# Nanobody recognition of a helix-turn-helix protein

The target was a helix-turn-helix protein from Pseudomonadota, possibly a single domain of it.

Target sequence: MPLLDNLKTAEDLRQQIAAAARDRRLALNLTQKALSDRSGVSIATLRRFEGGGPASLETVLALAEALGALDGFGALFPLPEAQTLDDLDAPAPRRRASGRRAQ

Starting nanobody (each chain is numbered sequentially): QVQLQESGGGLEQPGGSLRLSCATSGVAVSRLNVGWYRQAPGKQRELVATFSAVGLKHYADFVEGRFTISRDNAKNTVYLQMNGLRPEDTAVYYCHAWVSLWGSGDFEEYWGQGTQVTVSS

Co-folded model of the target and the binder:
Amino acid sequence: MPLLDNLKTAEDLRQQIAAAARDRRLALNLTQKALSDRSGVSIATLRRFEGGGPASLETVLALAEALGALDGFGALFPLPEAQTLDDLDAPAPRRRASGRRAQ
Amino acid sequence: QVQLQESGGGLEQPGGSLRLSCATSGVAVSRLNVGWYRQAPGKQRELVATFSAVGLKHYADFVEGRFTISRDNAKNTVYLQMNGLRPEDTAVYYCHAWVSLWGSGDFEEYWGQGTQVTVSS
């Protein structure tokens, strides 16, 4: 059954991010040492990150900045969209985690 | 306009200590990636230490634990504490800063004028 072919977990995304960062470093013709020197991330930490291991937010941001790839990070947590045109007609704003009541 | 001004260089004996300072103006130093480079006569400029905007520190292998980079946000100043000085540490030391530009992917860099460190042989 192909029901899981569109499933993406956080682990899948972690692996994709690590691979994308390595691919970008290689496309920029940077050695791991050069990226380590520029970003301030140790070479051991960089190797662990590129291998899909754990990394702090600071590590990820320092690497993204040194790779010229910060722009996408500002869009990571967009606000939820309005649900429907009927919800847009509602007079009360629903901006916080209140339960909705069936009516 | 971002400007970097080094001070603290001088003459020292082997095993001695110096503290270099880099006064930063025109921007909060906490927003910059900062570091120290050095250049000895006839050699290429080389990295000594970095302090990223997010607080990560990195040192060149030749530092061997002898130098410490630090940042004082209240004084808008970056430091390099140099201990265990050796004659091969003789060089002009440059303060360096860089920042990524939003929207373009380009970088801006800034360099100080350099401060001479001389360790007698």

All structures, and every verdict on whether a change helped, hurt or preserved binding, were computed rather than measured.

## 1. V54N/S104M

Computed against the starting nanobody, V54N/S104M was strongly negative for binding. The binder's V54, in CDR2, had rested against target E58, while S104 in CDR3 only grazed target D71. The new design could not be placed reliably on the target. Losing valine's nonpolar contact was a plausible cause, but the two changes were not separated.

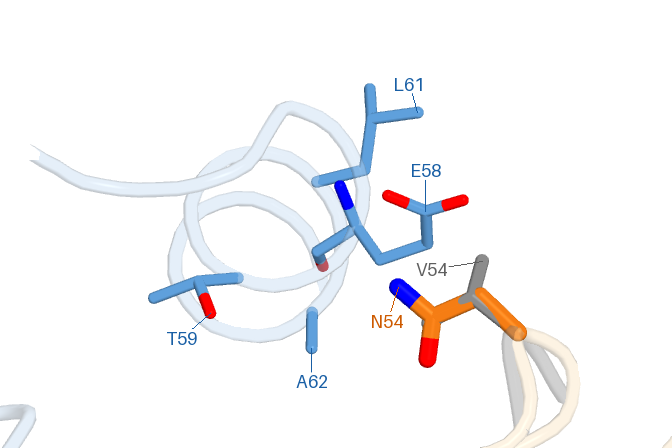
V54N, overlaid on the earlier pose near target E58, T59, L61 and A62, with the old side chain gray, the new one orange and target residues blue. Only one of the repeated predictions is pictured each time, with dashes for its possible hydrogen bonds; the discussion ignores those that don't recur across predictions.

## 2. K57R/W98R

Applied to the working design, still the starting nanobody, K57R/W98R was predicted to disfavor binding. In CDR2, either residue at 57 merely brushed target G40. In CDR3, W98 had lain against target R38, E65 and A66. Arginine kept only the R38 contact and brought two positive charges together, making it the likelier culprit.

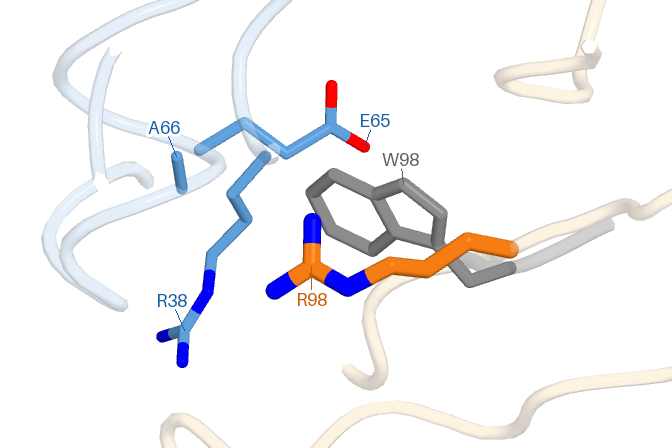
W98R with target R38, E65 and A66.

## 3. W98D/F107L

Under W98D/F107L, predicted binding was severely impaired. Besides W98's contacts, the binder had made light ones through CDR3 residue F107, with target R38, E65, A66 and G68. With both rings gone, no dependable binding arrangement emerged. Aspartate might have complemented R38, but charge apparently could not make up for the missing aromatic surface.

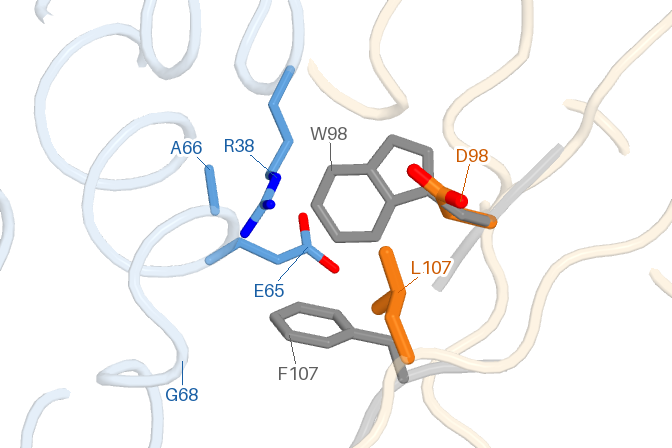
W98D/F107L, overlaid on the earlier pose, with target R38, E65, A66 and G68.

## 4. W98V

There was reason to expect that W98V would make binding much weaker. The model no longer settled on a credible complex, and this time the change stood alone. Valine is hydrophobic but short, so spanning target R38, E65 and A66 probably required the breadth of the tryptophan ring.

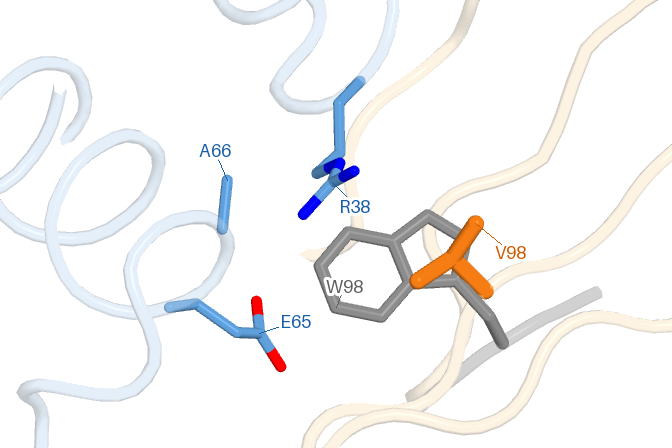
W98V with target R38, E65 and A66.

## 5. L56M

When L56M was applied, the modelled hold on the target weakened. In CDR2, methionine lay against target V41 and E58 as leucine had. Binder V54 even gained a contact with target A62, and binder H58 a hydrogen bond to target S36. The contacts did not explain the decline.

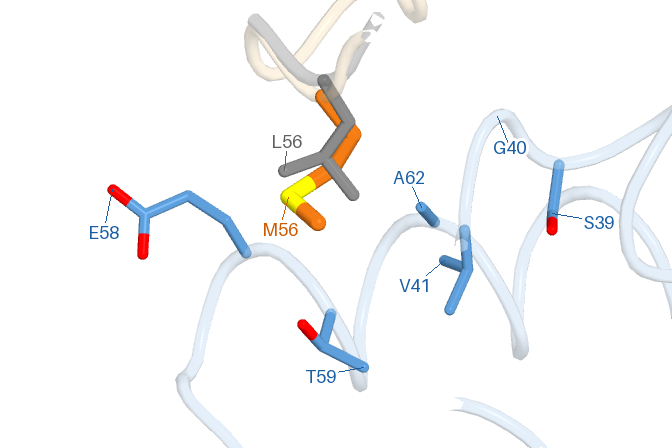
L56M with target S39, G40, V41, E58, T59 and A62.

## 6. V54E

Computed against the working design, V54E was strongly negative for binding. Valine's contact with target E58 gave way to a complex too uncertain to interpret. The change would have set a carboxylate beside that glutamate, so repulsion probably compounded the loss of a compact nonpolar side chain.

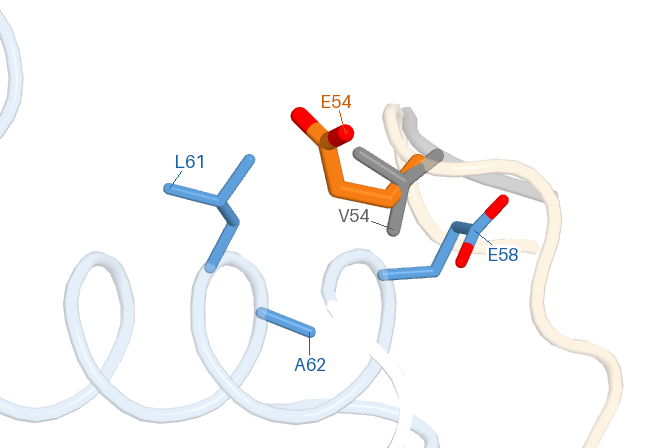
V54E with target E58, L61 and A62.

## 7. G103R/E109D

Applied to the working design, G103R/E109D was predicted to favor binding. Both changes lay in CDR3. G103 had hydrogen-bonded to target D71 through its backbone, whereas arginine formed a salt bridge with it. E109 had lacked a steady partner, but the shorter aspartate paired with target R38.

The two charge pairs apparently outweighed binder W102's loss of contact with target L70 and D71, though their separate shares were unknown. This became the working design.

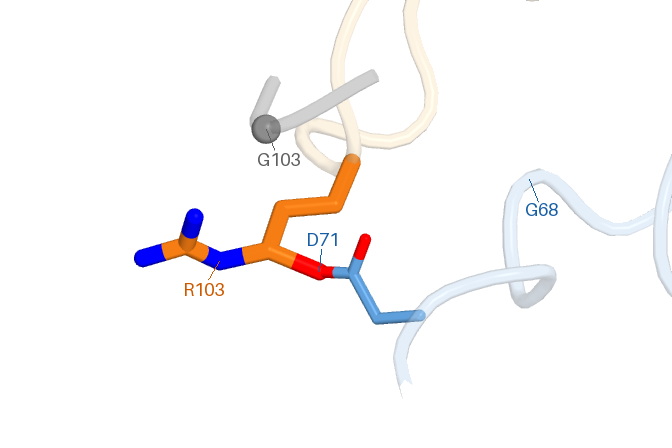
G103R with target G68 and D71, the old binder overlaid on the new pose.

## 8. W98A/S100R

Under W98A/S100R, binding was computed to be severely impaired. In the working design, W98 had covered its three target residues and also hydrogen-bonded to the R38 backbone, while S100 in CDR3 only skimmed target E65 and G68. The new design found no trustworthy placement. Given the result with valine, removing the ring could have sufficed, leaving the effect of S100R unknown.

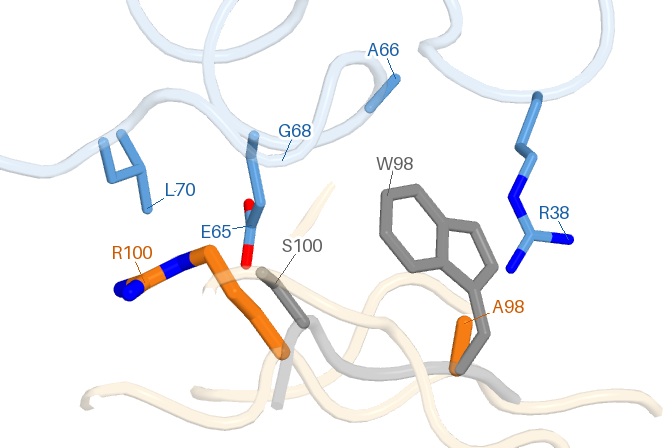
W98A/S100R, overlaid on the earlier pose, with target R38, E65, A66, G68 and L70.

## 9. T50R

There was reason to expect that T50R would make binding stronger. In CDR2, threonine had hydrogen-bonded to the backbone of target D37 and rested on G40. Arginine preserved both interactions and also lay against target R38, although binder H58 lost its hydrogen bond to D37. The longer side chain probably covered this helix end and adjoining loop more fully. T50R was carried forward.

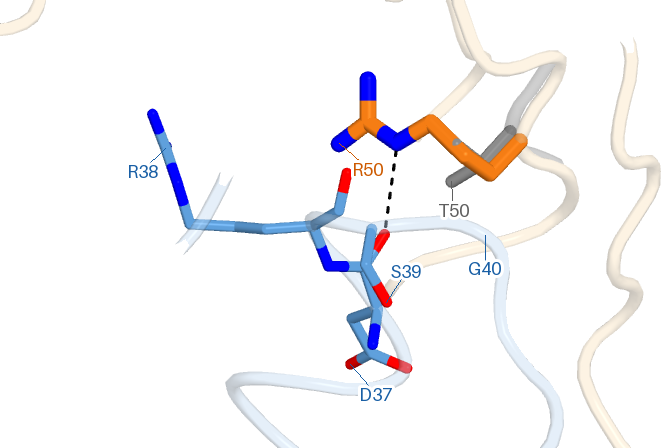
T50R with target D37, R38, S39 and G40.

## 10. V54N/K57Y

When V54N/K57Y was applied, the modelled association weakened sharply. Asparagine traded valine's packing on target E58 for a hydrogen bond to its backbone, and binder H58 lost a hydrogen bond to target S36. Tyrosine, like lysine, hardly met target G40. Although V54N was again not isolated, the result suggested that a polar bond was a poor substitute for valine's fit.

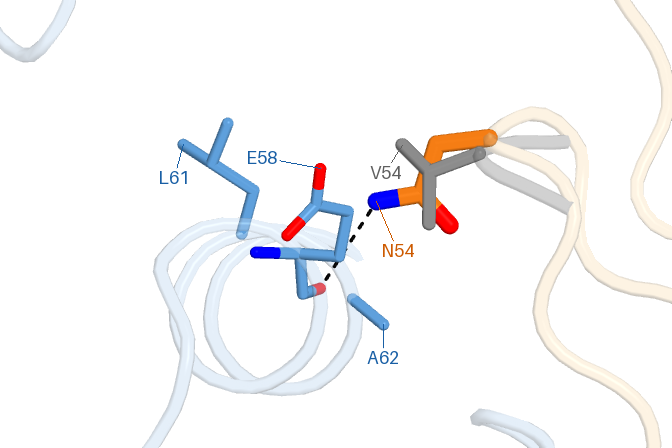
V54N with target E58, L61 and A62.

## 11. F107I

Computed against the working design, F107I was negative for binding. The binder's phenylalanine had by now settled against target A66 and G68, whereas isoleucine made only glancing contact with R38, E65 and A66. Alanine and glycine leave a shallow surface, which a flat ring probably covered better than a branched chain.

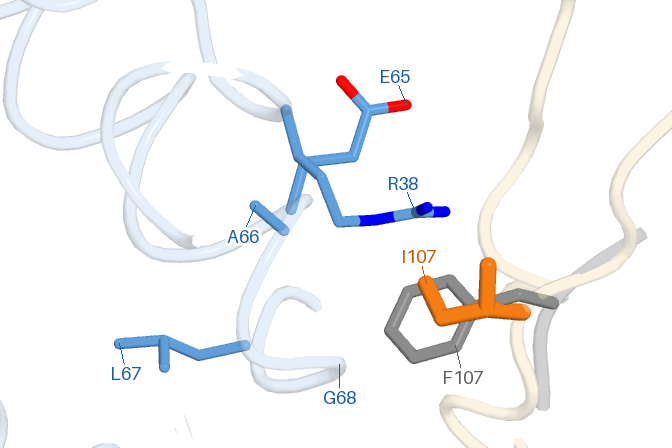
F107I with target R38, E65, A66, L67 and G68.

## 12. W98Y/G105Y

Applied to the working design, W98Y/G105Y was predicted to disfavor binding. Y98 reproduced tryptophan's hydrogen bond and all its packing partners. Farther along CDR3, G105 had grazed target G68, while Y105 lay against target R24. Binder F107 also gained contact with target R38. These contacts left the decline unexplained, though the smaller ring or the loss of glycine's flexibility might have contributed.

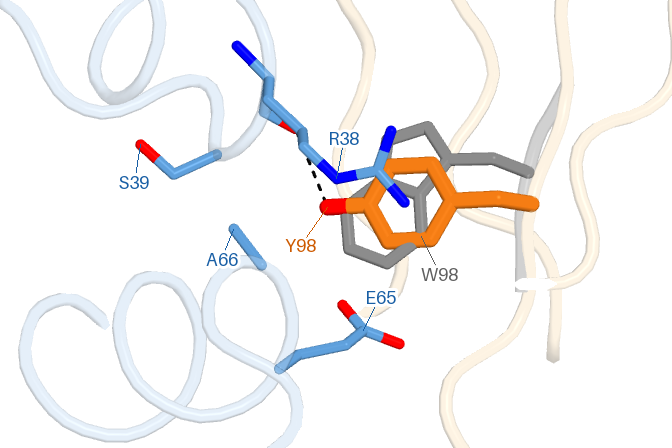
W98Y with target R38, S39, E65 and A66.

## 13. V99R/W102Y

Under V99R/W102Y, predicted binding was improved. Neither of the old CDR3 residues had held a steady contact in the working design. R99 only brushed target E65, but Y102 lay against target L70 and D71, restoring what W102 had lost earlier.

Binder S100 also gained backbone and side-chain hydrogen bonds to E65, and binder H58 recovered its bond to target D37. The pair seemed to seat the loop better, and both changes entered the working design.

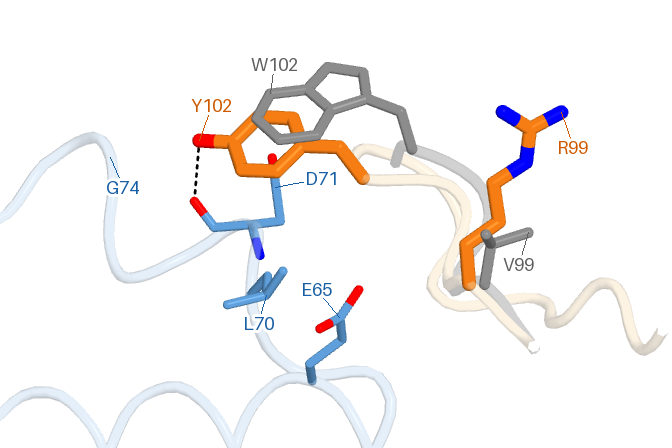
V99R/W102Y with target E65, L70, D71 and G74.

## 14. S100D/Y102R

There was reason to expect that S100D/Y102R would make binding neither appreciably stronger nor weaker. Aspartate gave up serine's hydrogen bonds to target E65 and only skimmed E65 and G68. R102 kept the contact with target L70 and formed a salt bridge with D71, while binder R103 lost its own.

Binder H58 also lost its bond to target D37, and F107 its contact with target A66. The new bridge may have offset these losses, but the working design was retained.

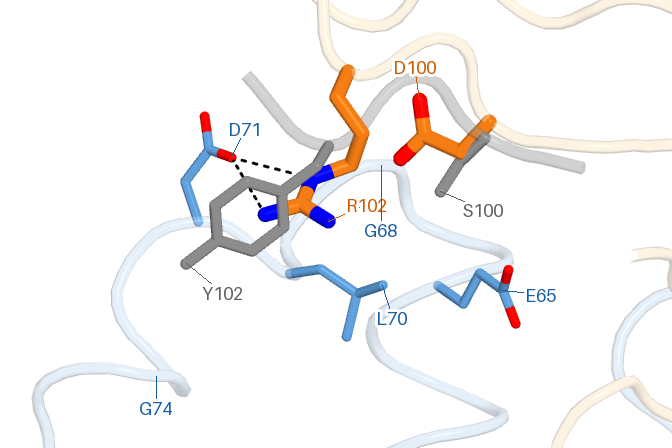
S100D/Y102R with target E65, G68, L70, D71 and G74.

## 15. Y102W/D109E

When Y102W/D109E was applied, the modelled grip on the target weakened. Both changes restored starting residues. Unlike tyrosine, W102 scarcely reached target D71 and left L70, while E109 lost aspartate's salt bridge with target R38. Binder R103's bridge to D71 also disappeared. Glutamate carries the same charge as aspartate, so length appeared to matter at 109, although either reversal could have caused the decline.

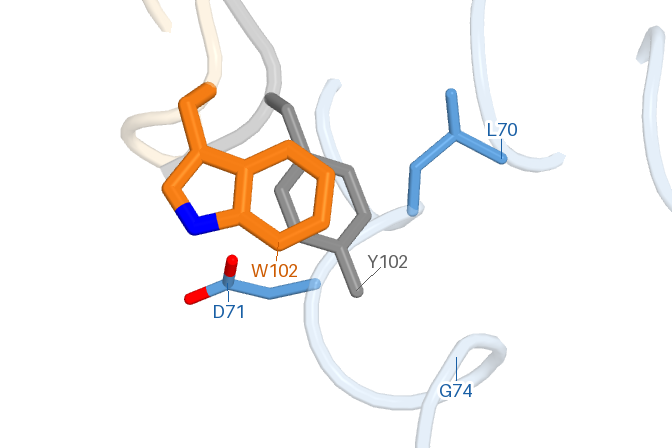
Y102W with target L70, D71 and G74.

## 16. W98Y/Y102D

Computed against the working design, W98Y/Y102D was negative for binding. Y98 kept the hydrogen bond to target R38 and the packing on R38 and A66, but not on E65. D102 lost tyrosine's packing and sat at the fringe of the like-charged target D71. Binder S100 lost its side-chain bond to E65, while R50 regained contact with R38. Thinner coverage at both changed positions was a plausible explanation.

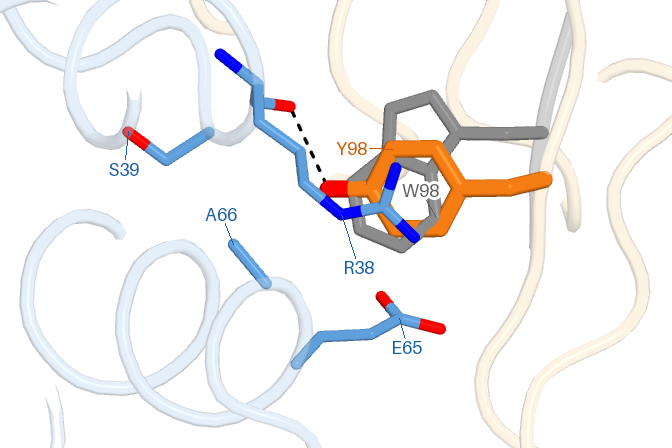
W98Y with target R38, S39, E65 and A66.

## 17. N33Q/V54G

Applied to the working design, N33Q/V54G was predicted to disfavor binding strongly. N33, in CDR1, had hydrogen-bonded to target E65, and V54 had rested on target E58. No reliable complex remained. Glutamine may have been too long for the bond, and glycine offered no side chain for packing, so either change could have been responsible.

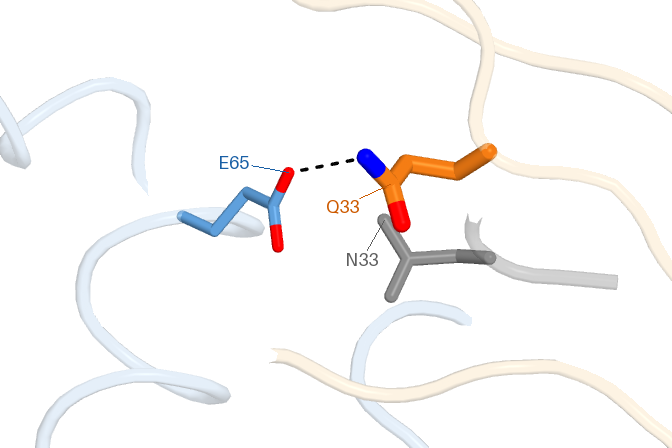
N33Q with target E65.

## What the target wants from a binder

The best design carried T50R/V99R/W102Y/G103R/E109D. Its interface was modelled with confidence, and its predicted binding was far better than that of the starting nanobody.

Final sequence: QVQLQESGGGLEQPGGSLRLSCATSGVAVSRLNVGWYRQAPGKQRELVARFSAVGLKHYADFVEGRFTISRDNAKNTVYLQMNGLRPEDTAVYYCHAWRSLYRSGDFEDYWGQGTQVTVSS

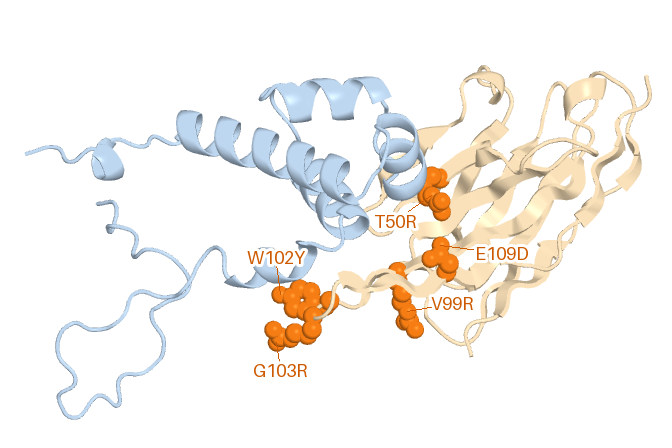
The whole final complex, with the target pale blue, the binder pale orange and side chains that differ from the start as orange spheres.

The predictions favored a broad aromatic side chain at binder position 98, spanning target R38, E65 and A66, with a second ring at 107 over A66 and G68. Tryptophan was best at 98. Designs with tyrosine or arginine there fell behind, and those with short side chains lost a reliable placement altogether.

Around these rings, the predictions favored complementary charges, with binder R103 facing target D71 and D109 facing R38. Binder Y102 covered target L70 and D71, and a design with arginine there did about as well. Small polar residues, N33 and S100, hydrogen-bonded to target E65, although the S100 bonds could be lost without a net cost when 102 also changed.

In CDR2, the preference was for compact nonpolar V54 and L56 against target E58, and for R50 reaching the D37 backbone and G40. Binder H58 hydrogen-bonded to target S36 and D37, and framework L47 rested on D37.

The predictions argued against shrinking the rings at 98 and 107, replacing V54, or placing like charges beside target R38, E58 or D71. They also showed that added contacts did not by themselves mean stronger computed binding.